Client: The target is an ImmA/IrrE family metallo-endopeptidase from Ruminococcus, possibly one domain of it.
Target sequence: MTIFEVVEELKEKYGTTDPFVLCEYLGVKVSVSPLGSLKGLYTYIDNEPVIIISSTIKRIPQLLVCGHELGHHVLHSNIAMQGALREFTFFNMRDKTEAEANRFLANLNIDDDELDALFREGRSVTEAAQILCFPEELLNIKIADMVRRGYEYENYSGNIRLF
Starting binder sequence: EEINFEDLPKEDQERIKSLLEQIKKLVEEGGKLEEILELVIELAQVLVRIFGKGKSSETFVIFFNGQSIYLAISFN

Co-folded model of the target and the binder:
């Protein structure tokens, strides 16, 4: 299943895109607390999935961080379940797992049809990001995902050309 | 990508192992989740200090004496 399909199944099953509500449905514990310089974390330890969100960042960043960390739970929690008999092994996951969590977040927040309609109106990526109220980087991730799934776009420094 | 743990400064190796031992002990004893998470936050802060230069997120998988930890961290 693609990340897009995973997200569409969650949206259909639970009827929401709110990552805090999705965490409740999925049995992920969420706390909001001071984290110093960290914005958030997801951990899976002893069959306990937990997301911790910084209490010192603003509400919209909290929402985006929560959705990003939820992506790790949905896509990657199986890695931790593969308990190893090794005495000590330590992996830094490649950028792939972060890229996948960001694709999860982009698909959770941005609909194909809504973004496609904005581009057919002649909107730039910057204008679409302003209209949808998301960071432009998140739209870039969504566009790349849509192109991967067969949308025919070209991106000239934020100007979308339709085929 | 497997980290070559022996290449880290000795102080960092000792701190990470100490945190992992404390987490493992609390998990095995059925310790309070809040205390376990405080140790996980400390571990995350150490890992970001060591591996996070020039980055905004990192993800680690740690297998330690029959325990596994998945840890995804957002920062900066």
């Amino acid at each position: 299943m693609t990340i897009f399909e995973v997200v569409e199944e969650l949206k259909e099953k639970y009827g929401t895109t709110d990552p805090f509500v999705l965490c409740e449905y999925l049995g992920v514990k969420v706390s909001v607390s001071p984290l110093g310089s960290l914005k958030g974390l997801y951990t899976y330890i002893d069959n306990e999935p937990v997301i911790i969100i910084s209490s010192t960042i603003k509400r919209i960043p909290q929402l985006l961080v929560c959705g990003h960390e939820l992506g790790h739970h949905v896509l990657h929690s199986n890695i931790a379940m593969q308990g190893a008999l090794r005495e000590f092994t330590f992996f830094n996951m490649r950028d792939k797992t972060e890229a996948e969590a960001n694709r999860f977040l982009a698909n959770l927040n941005i609909d194909d049809d809504e973004l496609d309609a904005l581009f057919r109106e002649g909107r730039s990526v910057t204008e679409a990001a302003q209209i949808l109220c998301f960071p432009e980087e998140l739209l870039n991730i969504k566009i790349a995902d849509m192109v991967r799934r067969g949308y025919e776009y070209e991106n000239y420094s934020g100007n979308i050309r339709l085929f | 990508e497997e980290i070559n743990f022996e290449d880290l400064p000795k102080e960092d190796q000792e701190r990470i192992k100490s945190l992992l031992e404390q987490i493992k002990k609390l998990v095995e004893e059925g310790g309070k989740l809040e205390e376990i998470l405080e140790l996980v936050i400390e571990l995350a802060q150490v890992l970001v200090r060591i591996f996070g230069k020039g980055k905004s997120s990192e993800t680690f998988v740690i297998f330690f004496n029959g325990q596994s930890i998945y840890l995804a961290i957002s920062f900066n």
No measurements stand behind anything said here; structures and binding effects alike are computed predictions. What happens with p.Leu37Arg and p.Ile41Leu together, both on the binder's second helix?

Consultant: This variant is inferior by the score, so the starting design remains the current lead. In the lead, binder Leu37 packs against target Val50 and Ile52, and binder Ile41 against target Leu35 and Ile52. Arg37 keeps only Ile52 and adds a hydrogen bond to target Ser31, while Leu41 keeps only Leu35. A likely reason is that a charged side chain suits this greasy patch poorly, though the two edits aren't separated.

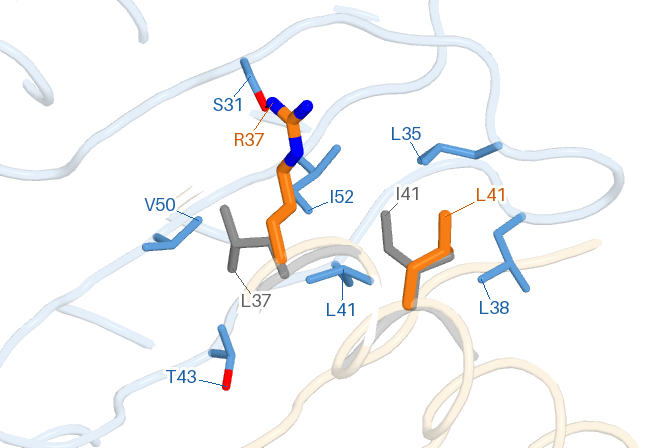
The edits p.Leu37Arg and p.Ile41Leu near target Leu35, Val50 and Ile52, with the old side chains gray, the new ones orange and the target's residues blue. Only one of the repeated predictions is pictured each time, with dashes for its possible hydrogen bonds; a bond that most other predictions lack is treated as absent in the text.

Client: And p.Lys55Arg, in a loop of the binder?

Consultant: Predicted binding is essentially unchanged, and the lead stays as it is. Lys55 has no lasting contact with the target, whereas Arg55 forms a salt bridge with target Asp95. The opposite charges match, but the new bridge brings no predicted gain. Perhaps it sits too far out to matter much.

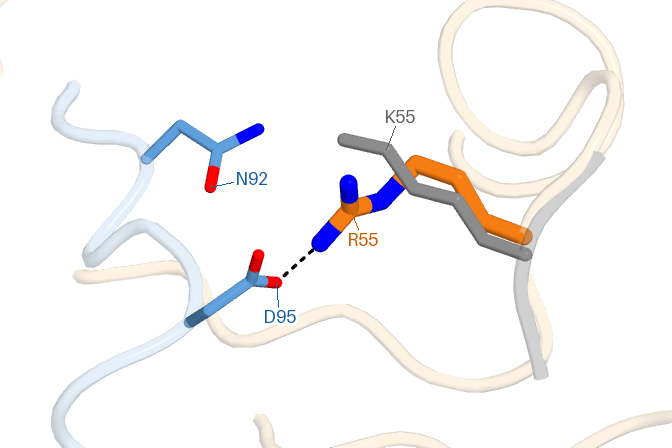
The edit p.Lys55Arg near target Asn92 and Asp95.

Client: Next is p.Leu20Phe, on the first helix. Does a larger, aromatic side chain change anything?

Consultant: It is predicted to bind worse, and the edit is not kept. Leu20 rests against target Phe88; Phe20 loses that contact. Neighbors partly compensate, with binder Phe51 reaching target Phe90 and binder Ile62 reaching Phe88, but binder Ser68 loses its hydrogen bond to the backbone of target Ala80. The bulkier ring probably doesn't fit the space leucine fills.

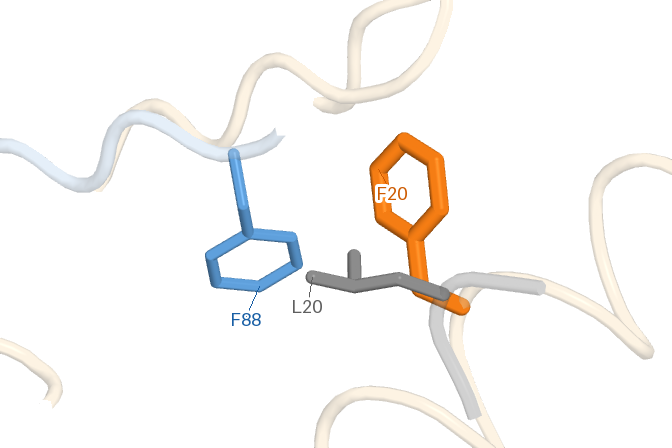
The edit p.Leu20Phe near target Phe88.

Client: What about p.Ile3His in the N-terminal loop, combined with p.Phe60Val on the first strand?

Consultant: In silico, this variant performs about as well as the current lead, which stays in place. Ile3 pairs backbone to backbone with target Phe90 and packs on Phe90, Phe91 and Asn92; His3 only grazes Phe90. Phe60 packs on target Phe90 and Asn92, and Val60 keeps just Phe90. Binder Phe5 and Phe51 move onto Phe90, which may offset the losses. The pair can't show what either edit does alone.

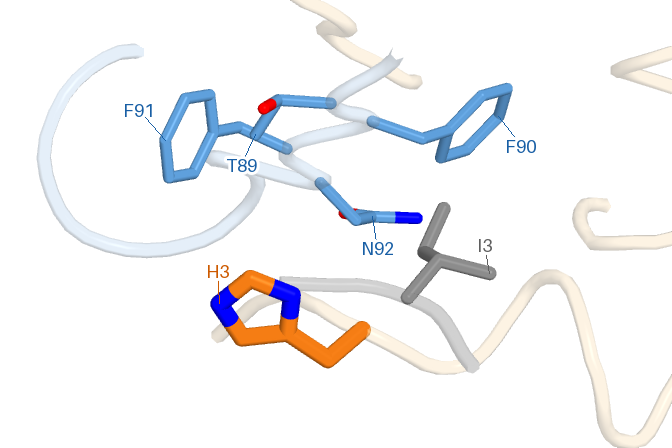
The edits p.Ile3His and p.Phe60Val, seen around target Thr89, Phe90, Phe91 and Asn92.

Client: Further along that strand, how does p.Phe63Val do?

Consultant: There is no clear change in predicted binding, so the lead keeps Phe63. That phenylalanine covers target Gly83, Ala84, Thr89 and Phe91, and its backbone pairs with Thr89. Val63 holds on to Ala84 and the backbone pairing but drops the other packing. Binder Ser68 also loses its bond to the backbone of target Ala80. The surviving backbone link may explain why a smaller side chain is tolerated.

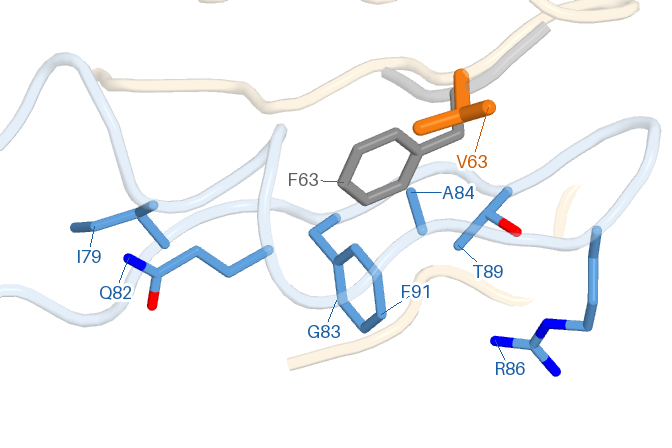
The edit p.Phe63Val near target Gly83, Ala84, Thr89 and Phe91.

Client: Back on the second helix, what does p.Gln45Arg do?

Consultant: It scores level with the current lead and is not adopted. Gln45 packs on target Leu38. Arg45 gives that up, and its side chain instead hydrogen-bonds to the backbone of target Leu35. One modest contact replaces another, which fits the flat result.

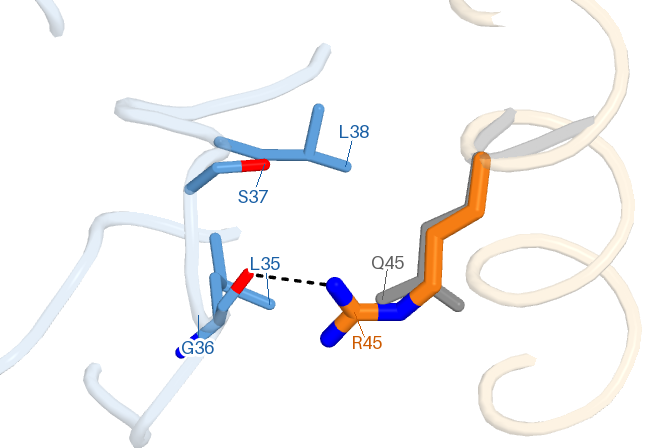
The edit p.Gln45Arg near target Leu35 and Leu38.

Client: On the second strand, p.Ile73Leu swaps one greasy side chain for another of the same size. What is the effect?

Consultant: Predicted binding is unchanged, and the lead stands. Ile73 packs on target Leu38, while Leu73 turns to target Leu41. Around it, binder Gln45 loses Leu38 and binder Leu71 loses Leu41, but binder Ala72 gains packing on target Tyr42. The site stays nonpolar either way, which probably accounts for the tie.

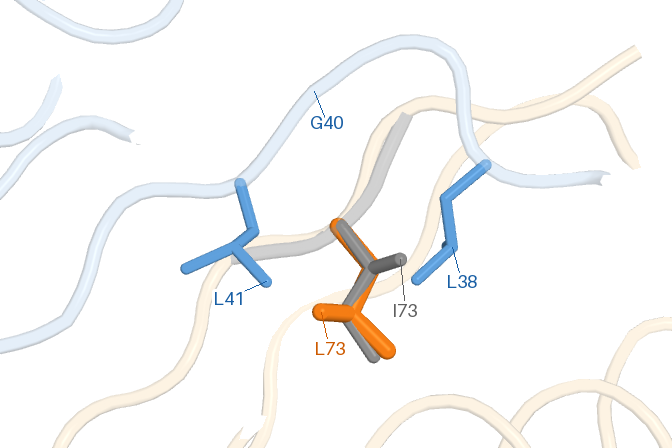
The edit p.Ile73Leu near target Leu38 and Leu41.

Client: And p.Glu2Asp, near the binder's N-terminus?

Consultant: This one neither outperforms nor underperforms in silico, so nothing is carried forward. Glu2 lies against target Thr89 and Phe91, and Asp2 reaches only Phe91. The charge is the same and the side chain shorter, a likely reason for the lost contact, but the prediction hardly registers it.

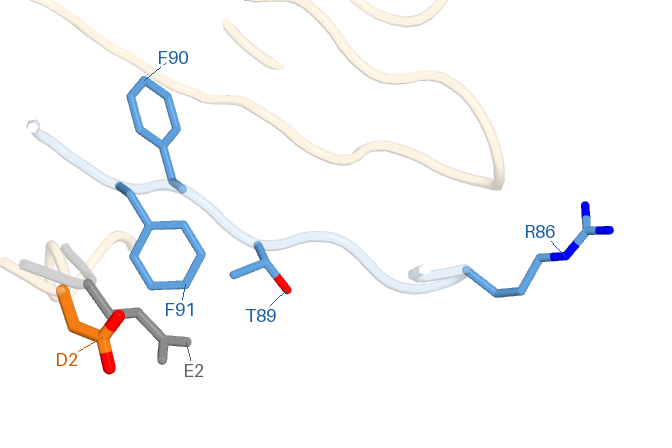
The edit p.Glu2Asp near target Thr89 and Phe91.

Client: Position 60 again, this time alone, with p.Phe60Lys. How does a positive charge fare there?

Consultant: It is far inferior by the score, and the lead keeps Phe60. The aromatic packing on target Phe90 and Asn92 disappears, leaving a hydrogen bond from Lys60 to Asn92. Elsewhere, binder Val27 loses target Ile45, Gln45 loses Leu38, and Ser57 loses its hydrogen bond to target Glu98. A charged chain is probably a poor substitute for a ring beside Phe90.

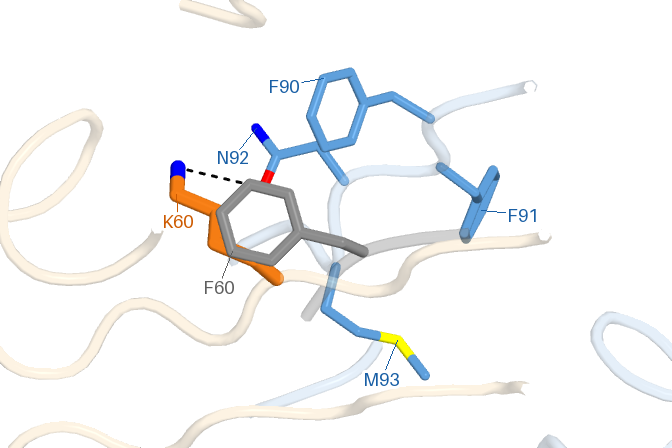
The edit p.Phe60Lys near target Phe90 and Asn92.

Client: Two places earlier on the strand sits an acidic residue. What does p.Glu58Ile do?

Consultant: It is superior by the score and becomes the current lead. Glu58 makes a hydrogen bond to target Asn92; Ile58 gives that up and only skims target Glu98. The contacts alone therefore don't explain the gain. One possibility is that removing a negative charge near the acidic Glu98 helps.

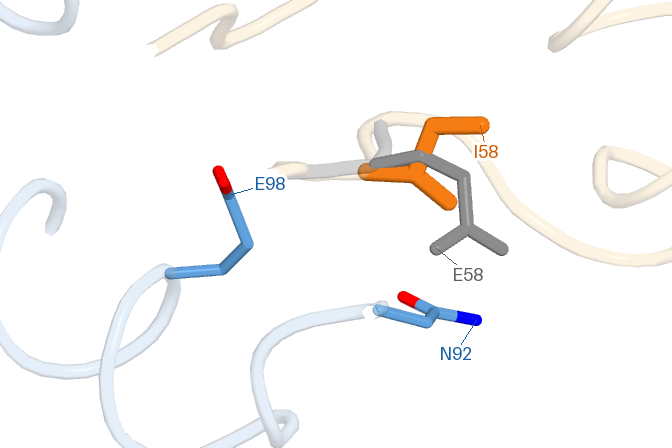
The edit p.Glu58Ile near target Asn92 and Glu98.

Client: With Ile58 in place, what comes of p.Ser74Val, near the end of the second strand?

Consultant: Predicted binding is sharply reduced, so Ser74 stays. In the lead, Ser74 pairs through its backbone with target Lys39 and Gly40, and also hydrogen-bonds to target Glu69. In the variant the binder is placed differently on the target, and Val74 lies only loosely near target Phe91 and Thr97. Since the whole placement changes, the contacts can't say how valine would suit the original spot.

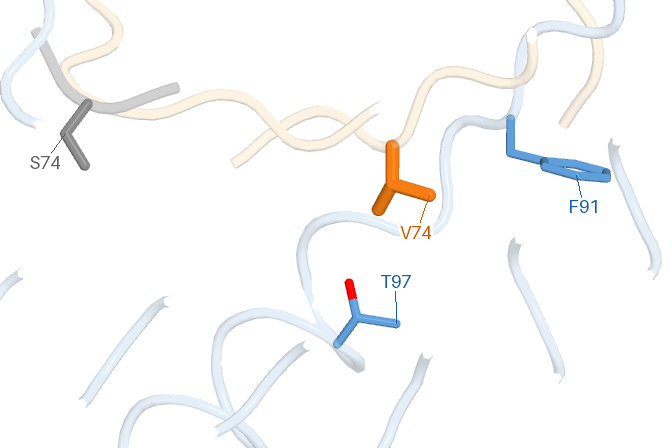
The edit p.Ser74Val near target Phe91 and Thr97, with the old binder laid onto the new pose.

Client: How about p.Ala72Ser, on the same strand?

Consultant: The prediction is a tie with the current lead, which is kept. The backbone pairing with target Tyr42 and the packing on target His72 both persist. Ser72 adds packing on Tyr42 and hydrogen bonds to target Glu69 and His72. These extra polar contacts bring no visible benefit, perhaps because burying a hydroxyl group has its own cost.

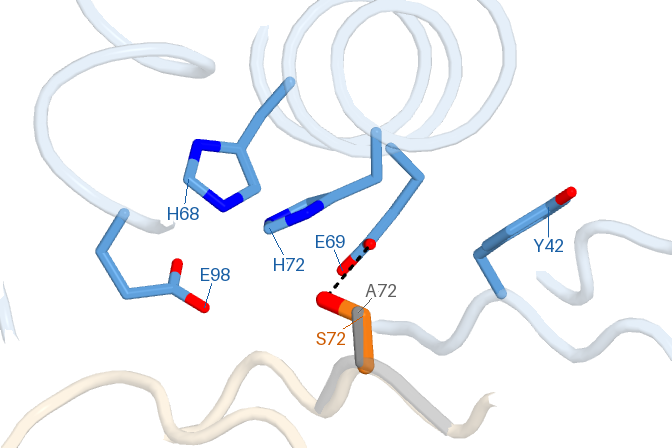
The edit p.Ala72Ser near target Tyr42, Glu69 and His72.

Client: Position 60 once more: does p.Phe60Leu, greasy but not aromatic, hold up?

Consultant: It underperforms in silico, though less severely than lysine did, and Phe60 remains. The binder shifts on the target, so that Leu60 packs on target Leu41 and pairs through its backbone with target Tyr42, Thr43 and Tyr44. Its old contacts with Phe90 and Asn92 are gone, as are binder Leu47's packing on Phe90 and Ser57's hydrogen bond to Glu98. Losing the ring may loosen the original placement.

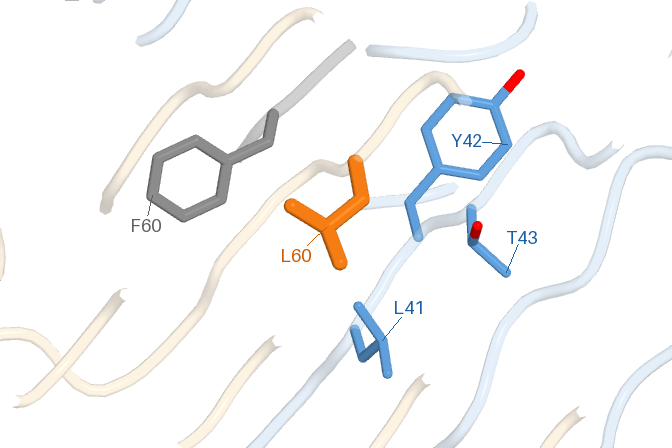
The edit p.Phe60Leu near target Leu41, Tyr42 and Thr43, with the old binder laid onto the new pose.

Client: On the second strand, Tyr70 touches two target histidines. What does p.Tyr70Leu do?

Consultant: It is predicted to bind better, and it joins Ile58 in the current lead. Tyr70 packs on and hydrogen-bonds to target His72 and His76, and Leu70 loses all of that. It keeps its packing on target Tyr42 and its backbone bonds to Thr43 and Tyr44. Binder Thr59, Val61 and Ala72 gain contacts with target Glu98, Ile79 and Tyr42 respectively. Leucine may simply avoid the cost of burying a polar hydroxyl.

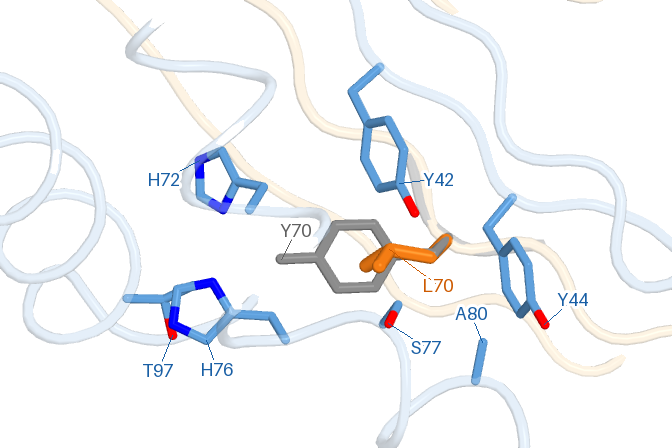
The edit p.Tyr70Leu near target Tyr42, Tyr44, His72 and His76.

Client: Does removing the charge at the first residue, with p.Glu1Gln, matter?

Consultant: Predicted binding stays the same, and the edit is left out. Before and after, residue 1 pairs backbone to backbone with target Asn92. Because the contact doesn't run through the side chain, its charge probably counts for little.

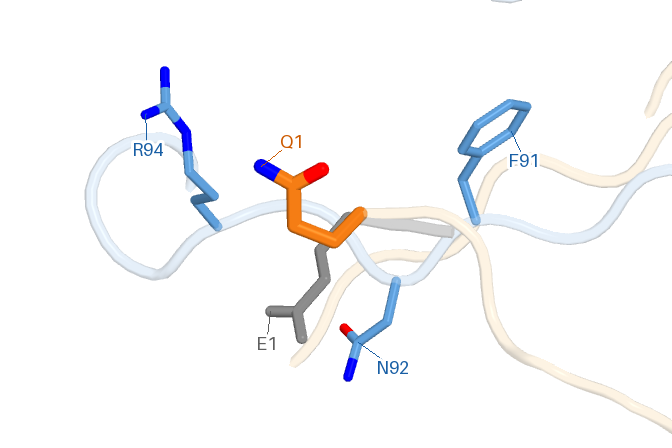
The edit p.Glu1Gln near target Asn92.

Client: Now two loop edits at once, p.Lys55Glu and p.Asn76Arg. What is their joint effect?

Consultant: Together they leave the score about where it was, and the current lead is unaltered. Lys55 lies loosely near target Asn92 and Asp95, while Glu55 puts a like charge close to Asp95. Asn76 has a backbone hydrogen bond to target Lys39, and Arg76 merely brushes that lysine. Both changes look unfavorable on charge, yet the prediction shows no loss, and the contacts don't explain why.

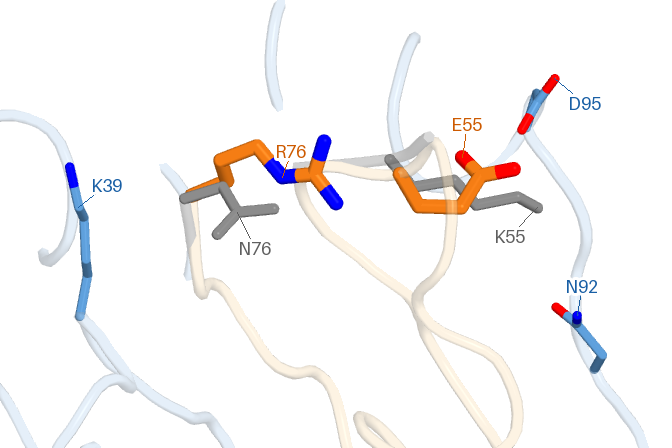
The edits p.Lys55Glu and p.Asn76Arg near target Lys39, Asn92 and Asp95.

Client: What about p.Phe63Asn together with p.Ser74Val, one on each strand?

Consultant: The pair outperforms the current lead in silico and replaces it. Asn63 keeps target Ala84 and the backbone pairing with Thr89, and adds a hydrogen bond to Thr89, while giving up packing on target Gln82, Gly83 and Phe91. Val74 now keeps the backbone pairing with target Lys39 and Gly40, and packs on Lys39, Val65 and His68. Nonpolar contact there may contribute, but the credit can't be divided: Asn63 isn't tested alone, and Val74 alone did badly in an earlier lead that still had Tyr70.

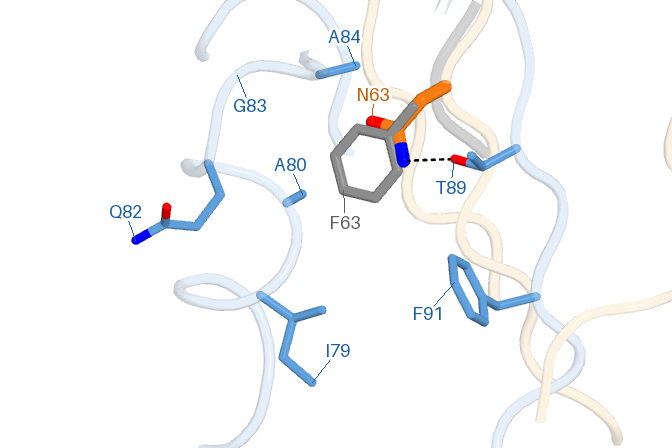
The edit p.Phe63Asn near target Ala84, Thr89 and Phe91.

Client: Which design is the overall best, and what does this target want from a binder?

Consultant: The best is the one carrying p.Glu58Ile, p.Tyr70Leu, p.Phe63Asn and p.Ser74Val, predicted to bind far better than the starting design.
Final binder sequence: EEINFEDLPKEDQERIKSLLEQIKKLVEEGGKLEEILELVIELAQVLVRIFGKGKSSITFVINFNGQSILLAIVFN

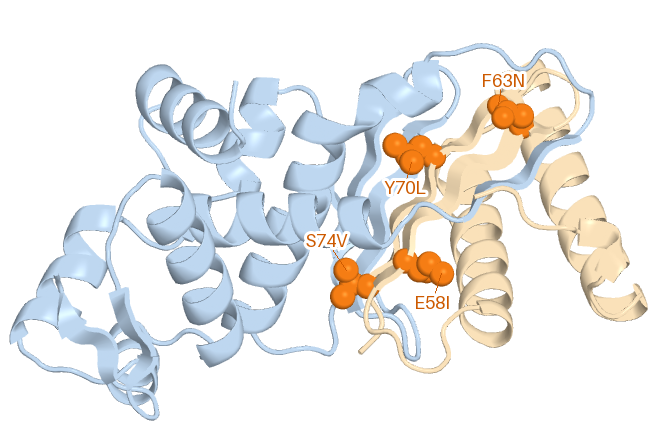
The whole final complex, with the target pale blue, the binder pale orange and the side chains that differ from the start shown as orange spheres.

Consultant: The predictions favor two binder strands that pair with the target through their backbones: residues 59, 61 and 63 along target Met93, Phe91 and Thr89, and residues 70, 72 and 74 along Tyr44, Tyr42 and Lys39 to Gly40. Around them, greasy side chains carry the interface. Position 60 favors phenylalanine beside target Phe90; leucine is worse and lysine far worse, while valine is tolerated in the one pair that included it. Position 20 favors leucine over phenylalanine against target Phe88. Positions 37 and 41 favor leucine and isoleucine against Leu35, Val50 and Ile52, although their edits were only tried together.

At 58, isoleucine is favored over glutamate, and at 70, leucine over tyrosine, even though both swaps give up hydrogen bonds. Position 63 accepts valine, and asparagine works alongside Val74; valine at 74 is favored only in that pairing. Positions 1, 2, 45, 55, 72 and 73 tolerate the modest changes tried, so they offer little leverage. What to avoid, on these predictions, is charge beside Phe90, extra bulk against Phe88, and the assumption that an added hydrogen bond or salt bridge must improve binding.